# Side-chain changes in a minibinder against V-type proton ATPase subunit d 1

A protein surface that mixes oily and charged groups poses a double problem: a binder must shield the hydrocarbon from water without burying any charge that lacks a partner. The site studied here, on V-type proton ATPase subunit d 1 from Osteoglossocephalai, was such a surface, largely helical, with aromatic and aliphatic side chains interspersed among polar ones.

The target sequence, possibly a single domain of the protein, was: MPIFSELYFNVDNGYLEGLVRGFKAGILSQGDYLNLVQCETLEDLKLHLQSTDYGSFLANEASPLTVSVIDDKLKEKMVVEFRHMRNQSYEPLASFMDFITVFYAYVKLKEQECRNIVWIAECIAQRHRAKIDNYIPIF

The starting binder, a 74-residue miniprotein, was: MTPKERKEADKLLKEAEKEFKKIDKKYANASKSERKKKLKEKEKVAKKYSLKVGKVAGPGYIEVVYTTLLAYYA

Modelled complex:
């Protein structure tokens, strides 16, 4: 989603550049996706996600995991994470509007990432592995 | 966005924040049914200010402001 440079702001600002880089570090890499698509069970998927910024977000969920549970917990995790960023990212900005345009891009990327994880989880659960890598690449 | 448009948008976003905080105070001890009302009030605020910023800075900002205000304050 390449909206940062064309519609909303100039990234010559070193603070905004640092904020963008920090957000990108919190997004799953290509390597993470390669590992996710190789998972054979939803428990495998949980373990890989545990090693990412998602952490132990599924730790208290009963076995066997379902795609519905994973989807719900991803949404809960995102709500918490966006609130956390509200508290840490706002104050140094000269313009709240500049923050919002960077944050919008982050929100849209994380929403797509969550859709990708659910797609992969569904392919694992239904054993439809021929299509497992048909998620929408973020990077 | 021009510097003038940016300054006006920032003013509008500060106004929106005050309204979100009022909603949080109003529903400080909310029941489950009141949480739905709280969210609906916040959606109205997000829509109101997304349109105001869109008028000042351009319609391309409407979705940006709406989405981020809800993500940030809801």
């Amino acid at each position: 989603m390449p909206i940062f440079s064309e519609l909303y702001f100039n990234v010559d600002n070193g603070y905004l550049e640092g904020l963008v880089r920090g957000f990108k570090a919190g997004i799953l890499s290509q390597g993470d996706y390669l590992n996710l698509v190789q998972c054979e069970t939803l428990e495998d998927l949980k373990l890989h996600l545990q090693s990412t910024d998602y952490g132990s977000f599924l730790a208290n969920e009963a076995s066997p995991l379902t795609v519905s549970v994973i989807d719900d917990k991803l949404k809960e995790k995102m709500v918490v994470e966006f609130r956390h960023m509200r508290n840490q990212s706002y104050e140094p900005l000269a313009s709240f509007m500049d923050f919002i345009t960077v944050f919008y891009a982050y929100v849209k990327l994380k929403e797509q990432e969550c859709r990708n994880i659910v797609w992969i989880a569904e392919c694992i659960a239904q054993r439809h592995r021929a299509k497992i890598d048909n998620y929408i690449p973020i990077f | 966005m021009t510097p003038k448009e940016r300054k006006e948008a920032d003013k509008l976003l500060k106004e929106a924040e005050k309204e979100f905080k009022k909603i949080d105070k109003k529903y400080a001890n909310a029941s489950k049914s009141e949480r739905k009302k709280k969210l609906k009030e916040k959606e109205k605020v997000a829509k109101k200010y997304s349109l105001k910023v869109g008028k000042v800075a351009g319609p391309g900002y409407i979705e940006v402001v709406y989405t981020t205000l809800l993500a940030y304050y809801a």

All structures and outcomes came from computed models of the interface, and none was measured. The starting design could not be placed on the target with confidence. Each candidate altered the binder and was compared with the best design so far.

## 1. Val53Trp

Val53, in the binder's second helix, had no established contacts and was exchanged for the much larger tryptophan. The candidate ranked worse and was set aside. Its placement remained uncertain, leaving no structural explanation.

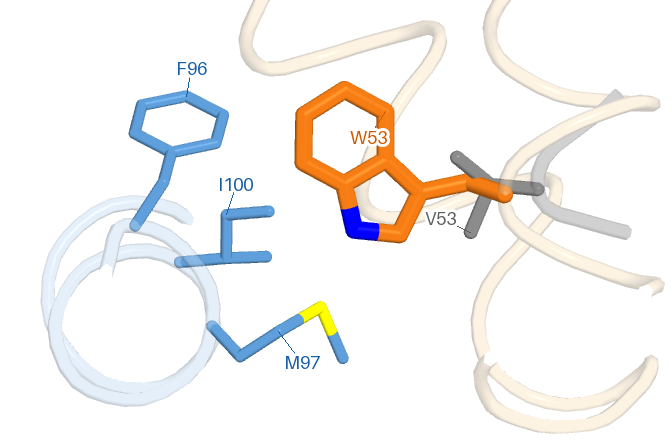
Val53Trp with target Phe96, Met97 and Ile100; in the close-ups, the old side chain is gray, the new one orange and the target's residues blue. Only one of the repeated predictions is pictured each time, with dashes for its possible hydrogen bonds; only those that persist from model to model count as bonds in the text.

## 2. Glu63Asp

This change shortened an acidic side chain in the binder's third helix, as yet without a known partner, by one methylene group. The ranking was essentially unchanged, and glutamate stayed. With neither version reliably docked, the comparison said little about the reach needed here.

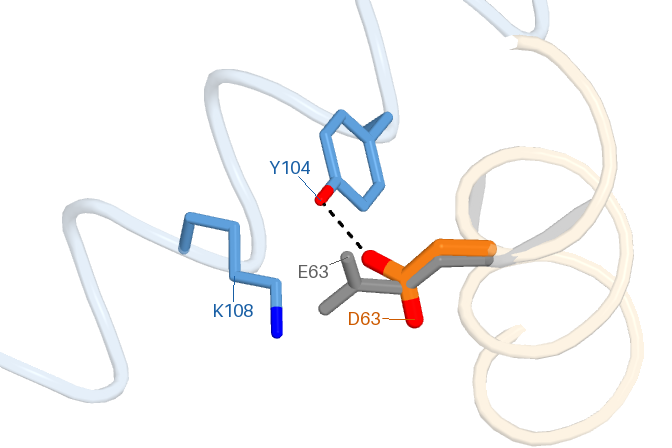
Glu63Asp with target Tyr104 and Lys108.

## 3. Ala71Asp

Ala71, near the end of the binder's third helix and likewise without assigned contacts, was given a carboxylate. The calculation disfavored it. No dependable pose emerged, although aspartate's poor helix propensity may have contributed.

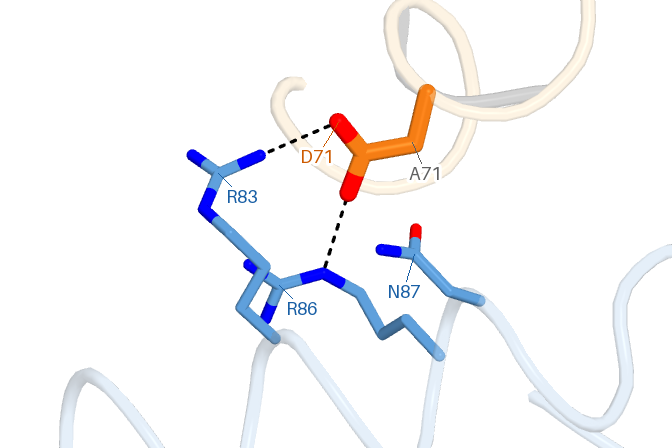
Ala71Asp with target Arg83, Arg86 and Asn87, the old binder laid onto the new pose.

## 4. Thr68Trp

One turn earlier in that helix, tryptophan replaced Thr68, whose partners were also unknown. The result was a predicted loss. The complex stayed unresolved, so crowding by the large ring could only be conjectured.

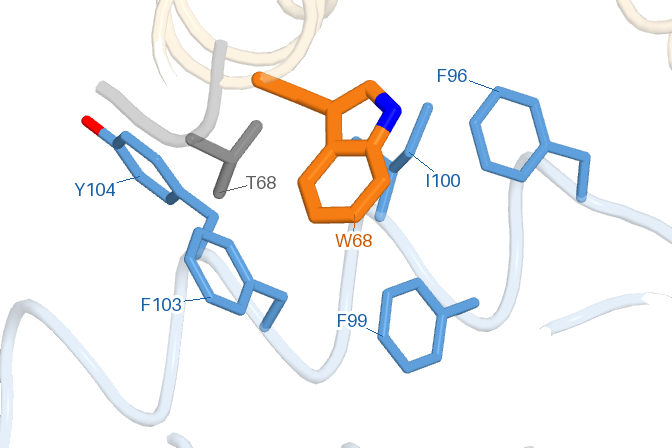
Thr68Trp with target Phe96, Phe99, Ile100, Phe103 and Tyr104.

## 5. Ala74Leu

The binder's last residue, Ala74, lay beyond the third helix with no defined contacts and was enlarged to leucine. The calculation had no real preference, and alanine was retained. Leu74 rested against target Val79, but a hydrophobic contact at a presumably mobile chain end appeared to be worth little.

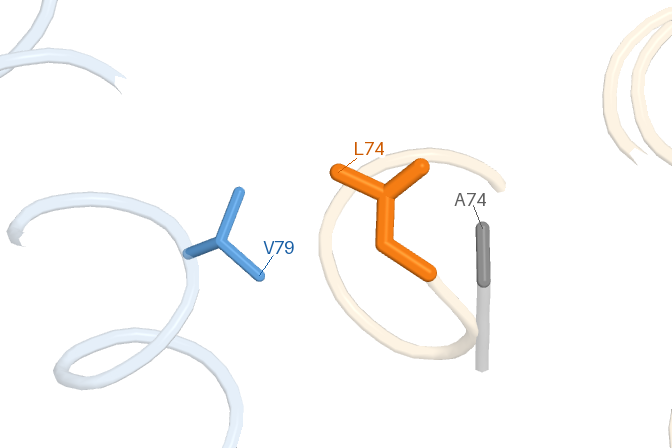
Ala74Leu with target Val79.

## 6. Ala9Leu

Leucine was next placed in the binder's first helix at Ala9, another residue with no settled partner. This candidate ranked below the starting design. It gave no trustworthy pose from which to read a cause.

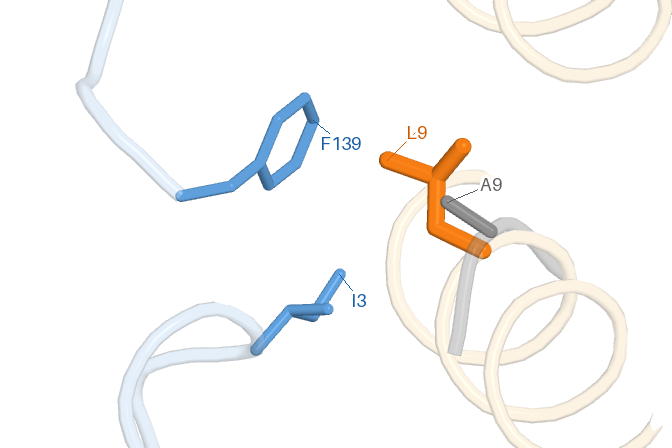
Ala9Leu with target Ile3 and Phe139, the old binder laid onto the new pose.

## 7. Arg6Lys

Arg6, in the binder's first helix, had no assignable contacts; lysine kept its positive charge but replaced the broad guanidinium group with a compact amine. The change was favored by the calculation and entered the best design so far.

The binder now had a defined pose, in which Lys6 lay against target Ser95 and Asp98 and formed a salt bridge with the aspartate. That pairing may have helped locate the helix. Arginine can also pair with aspartate, however, and the contacts did not explain the preference for lysine.

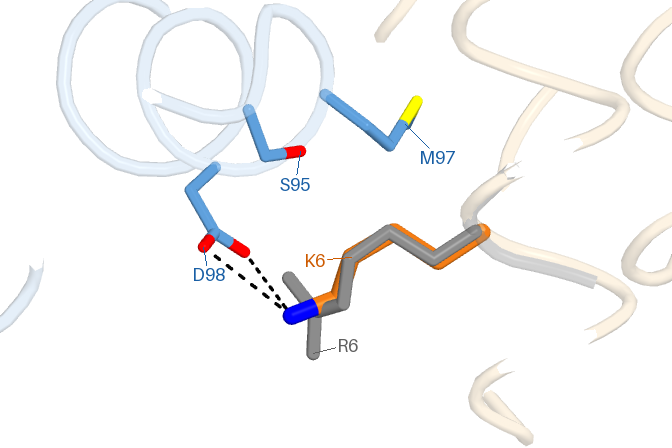
Arg6Lys with target Ser95, Met97 and Asp98.

## 8. Leu13Gln

Binder Leu13, in the first helix, packed against target Phe96 and Met97 and was replaced by glutamine, similar in size but polar. A large predicted loss followed, so leucine stayed. The pose became uncertain again, probably because an amide pays to shed its water and these nonpolar partners offered little in return.

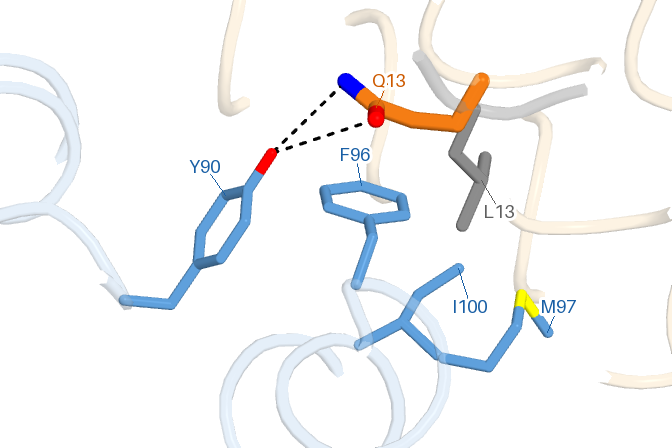
Leu13Gln with target Tyr90, Phe96, Met97 and Ile100.

## 9. Ala9Gln

Glutamine was also tried at binder Ala9, now seen to touch target Met97. The candidate ranked far worse and had no reliable placement. Taken with the earlier leucine result, this suggested that there was little room beyond a methyl group, with polarity perhaps adding to the cost.

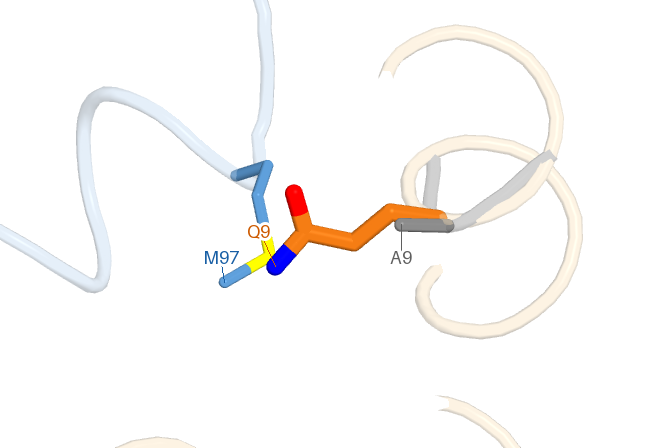
Ala9Gln with target Met97, the variant laid onto the earlier design's pose.

## 10. Ala71Phe

Binder Ala71 sat against target Phe82 and Phe103, and this change put a third aromatic ring beside them. The calculation disfavored it, and the defined pose was lost. Although chemically compatible with those neighbors, phenylalanine was probably too large for the space.

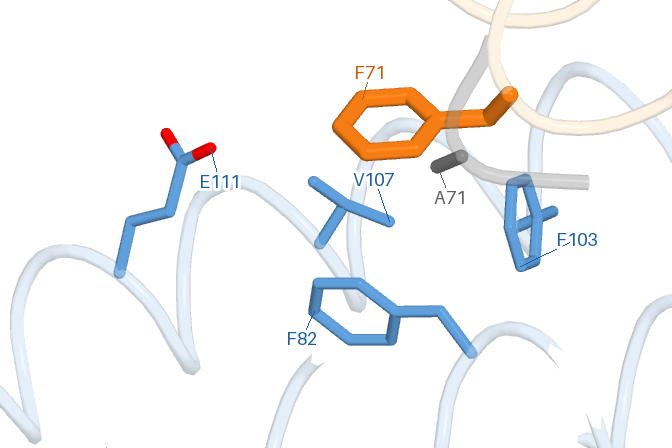
Ala71Phe with target Phe82, Phe103, Val107 and Glu111.

## 11. Ala71Pro/Ala74Ser

Two binder alanines changed together: Ala71, against target Phe82 and Phe103, and Ala74, whose backbone hydrogen-bonded to target Arg83. The pair ranked worse and was not kept. Neither new residue could be confidently located. Proline may have distorted the end of the helix, but its effect could not be separated from serine's.

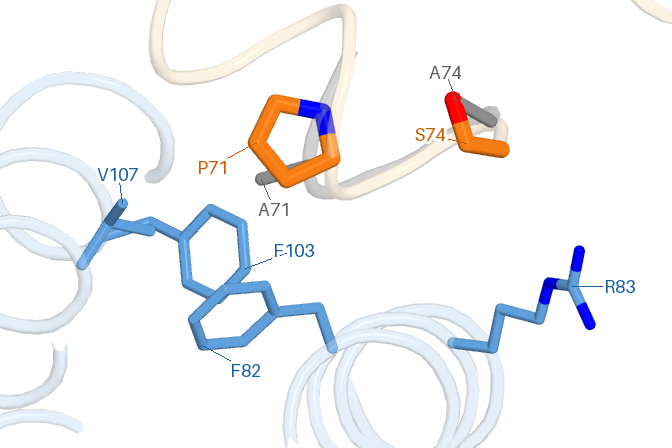
Ala71Pro/Ala74Ser with target Phe82, Arg83, Phe103 and Val107, the variant laid onto the earlier design's pose.

## 12. Val53Met/Thr68Arg

Binder Val53 only grazed target Met97, whereas Thr68 was packed against target Ile100, Phe103 and Tyr104. Lengthening both brought a large predicted loss and left the docking unresolved. A long, charged arginine among hydrophobic residues was a plausible cause, consistent with the earlier result for bulky tryptophan, though the methionine may also have contributed.

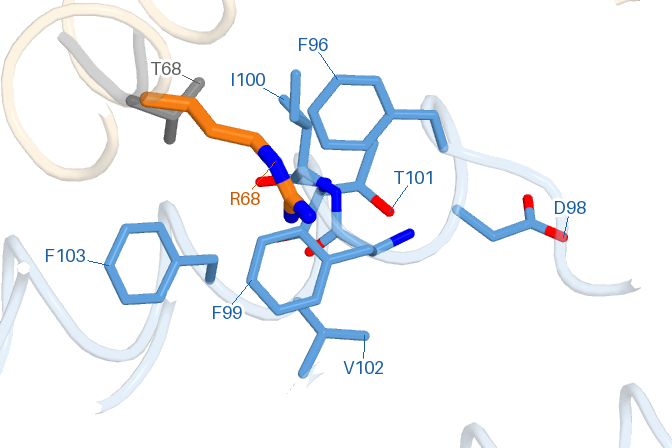
Thr68Arg with target Phe96, Phe99, Ile100 and Phe103, the variant laid onto the earlier design's pose.

## 13. Met1Leu/Ala71Glu

Leucine replaced the binder's N-terminal Met1, which touched target Met97, while glutamate replaced Ala71 beside target Phe82 and Phe103. The combination ranked lower, with no secure pose, and was dropped. Neither change was isolated, but a carboxylate would be expected to suit those rings poorly, and every replacement of Ala71 had accompanied a loss.

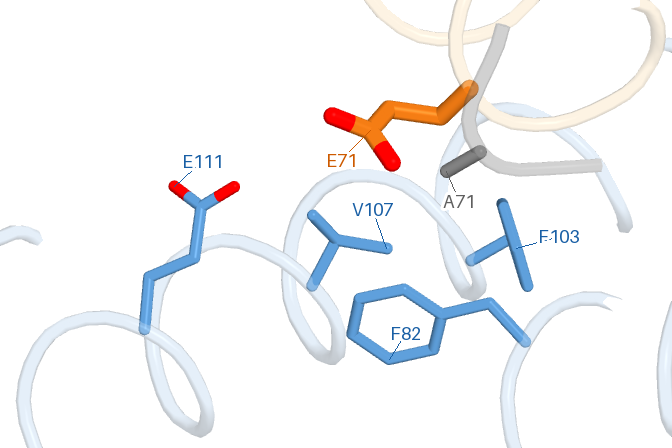
Ala71Glu with target Phe82, Phe103, Val107 and Glu111.

## 14. Tyr72Leu

Tyr72, in the binder's third helix, packed against target Arg86, Phe96, Phe99 and Phe103 and hydrogen-bonded to the backbone of Arg86. Leucine offered a smaller, purely aliphatic side chain. The candidate ranked far better and became the best design so far, carrying Lys6 with it.

Leu72 still packed against Arg86, Phe99 and Phe103, though no longer Phe96, and hydrogen-bonded to Arg86 through its own backbone. Elsewhere, binder Ala71 gained contact with target Val107, while binder Thr68 left target Tyr104. These shifts suggested that removing the ring let the helix settle into a better fit.

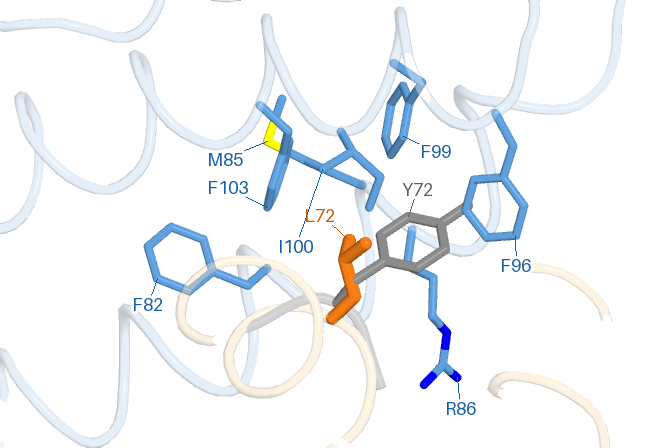
Tyr72Leu with target Phe82, Met85, Arg86, Phe96, Phe99, Ile100 and Phe103.

## 15. Glu63Met

Binder Glu63 now packed against target Tyr104, hydrogen-bonded to it and formed a salt bridge with target Lys108. Its replacement by uncharged methionine was disfavored by the calculation, and glutamate remained. Met63 merely brushed Tyr104 and made neither polar interaction. The carboxylate therefore seemed to be what mattered, in keeping with the neutral, if poorly resolved, aspartate result.

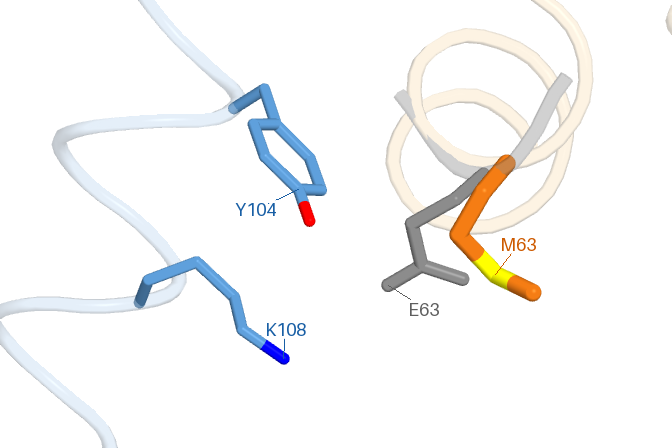
Glu63Met with target Tyr104 and Lys108.

## 16. Leu13Met

Binder Leu13, against target Phe96 and Met97, was changed to the flexible, still hydrophobic methionine. This gave a predicted loss and was not adopted.

Met13 kept both partners and also reached target Ile100. Binder Val53, Thr68 and Ala71 gained packing on target Met97, Tyr104 and Phe103, respectively, but binder Lys6, Asp10 and Val65 lost theirs on target Asp98, Phe96 and Met97. Since glutamine had also fared poorly, the position probably needed leucine's branched shape as well as its hydrophobicity.

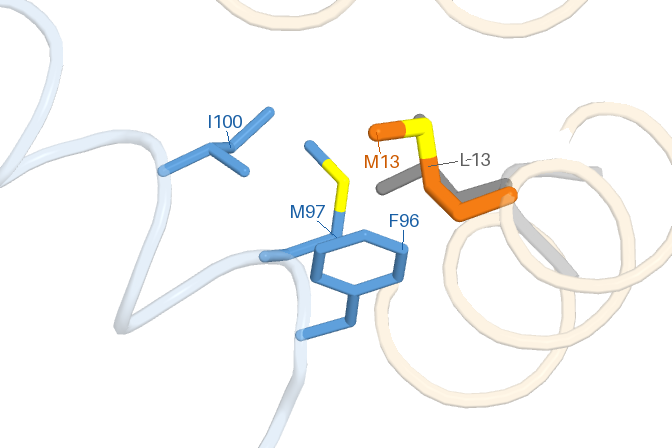
Leu13Met with target Phe96, Met97 and Ile100.

## 17. Lys14Tyr/Thr68Ala

Lys14, in the binder's first helix, lay against target Phe96, and Thr68, in the third, against target Ile100 and Phe103. They became tyrosine and alanine, respectively. The calculation favored the pair, and both changes were kept.

Tyr14 packed on Phe96, while Ala68 retained only Ile100. Binder Leu13 gained contact with Ile100 and binder Ala71 with Phe103, although binder Lys42 came close to the similarly charged target Arg86. Tyrosine may have offered a better surface to Phe96, and alanine may have allowed a closer approach, but neither change could be credited alone.

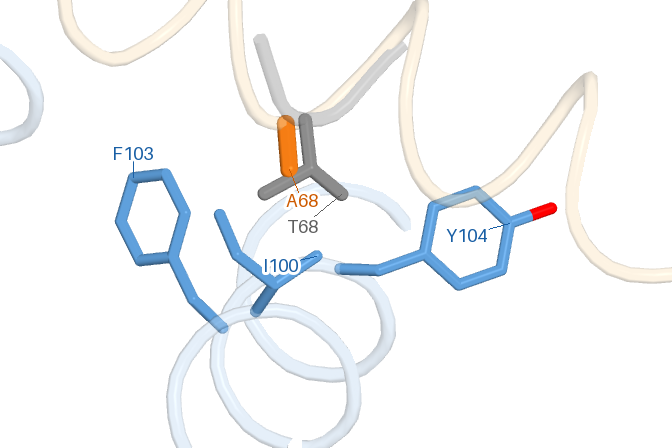
Thr68Ala with target Ile100, Phe103 and Tyr104.

## The resulting design and the preferences of the site

The best design overall carried Arg6Lys/Lys14Tyr/Thr68Ala/Tyr72Leu. It ranked far better than the start, and its interface was predicted with confidence.

Its sequence was: MTPKEKKEADKLLYEAEKEFKKIDKKYANASKSERKKKLKEKEKVAKKYSLKVGKVAGPGYIEVVYTALLALYA

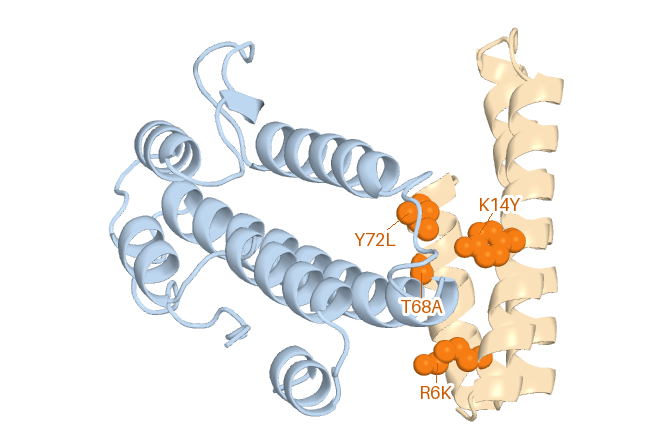
The whole final complex, with the target pale blue, the binder pale orange and the side chains that differ from the start as orange spheres.

The predictions favored a close hydrophobic fit by the binder's first and third helices. In the first, Ala9, Leu13 and Tyr14 covered the region of target Phe96, Met97 and Ile100, with alanine preferred at position 9 and leucine at 13. In the third, Ala68 and Ala71 presented small side chains to target Ile100, Phe82, Phe103 and Val107, while Leu72 met target Met85, Arg86, Phe99 and Phe103. Support for Tyr14 and Ala68 came only from their joint change.

Polar contacts framed this core. The calculation preferred lysine at binder position 6, opposite target Asp98, and an acid at 63, beside target Tyr104 and Lys108. Binder Asp10, which was never varied, hydrogen-bonded to the backbone of target Phe96 and Met97, and the backbone of binder residues 72 to 74 engaged target Arg86 and Arg83.

The predictions argued against bulk or charge at binder positions 68 and 71, larger side chains at 9, a polar or unbranched one at 13, and removal of the carboxylate at 63. Overall, they favored small or branched nonpolar residues against the target's hydrophobic face, with charges placed where an opposite charge could meet them.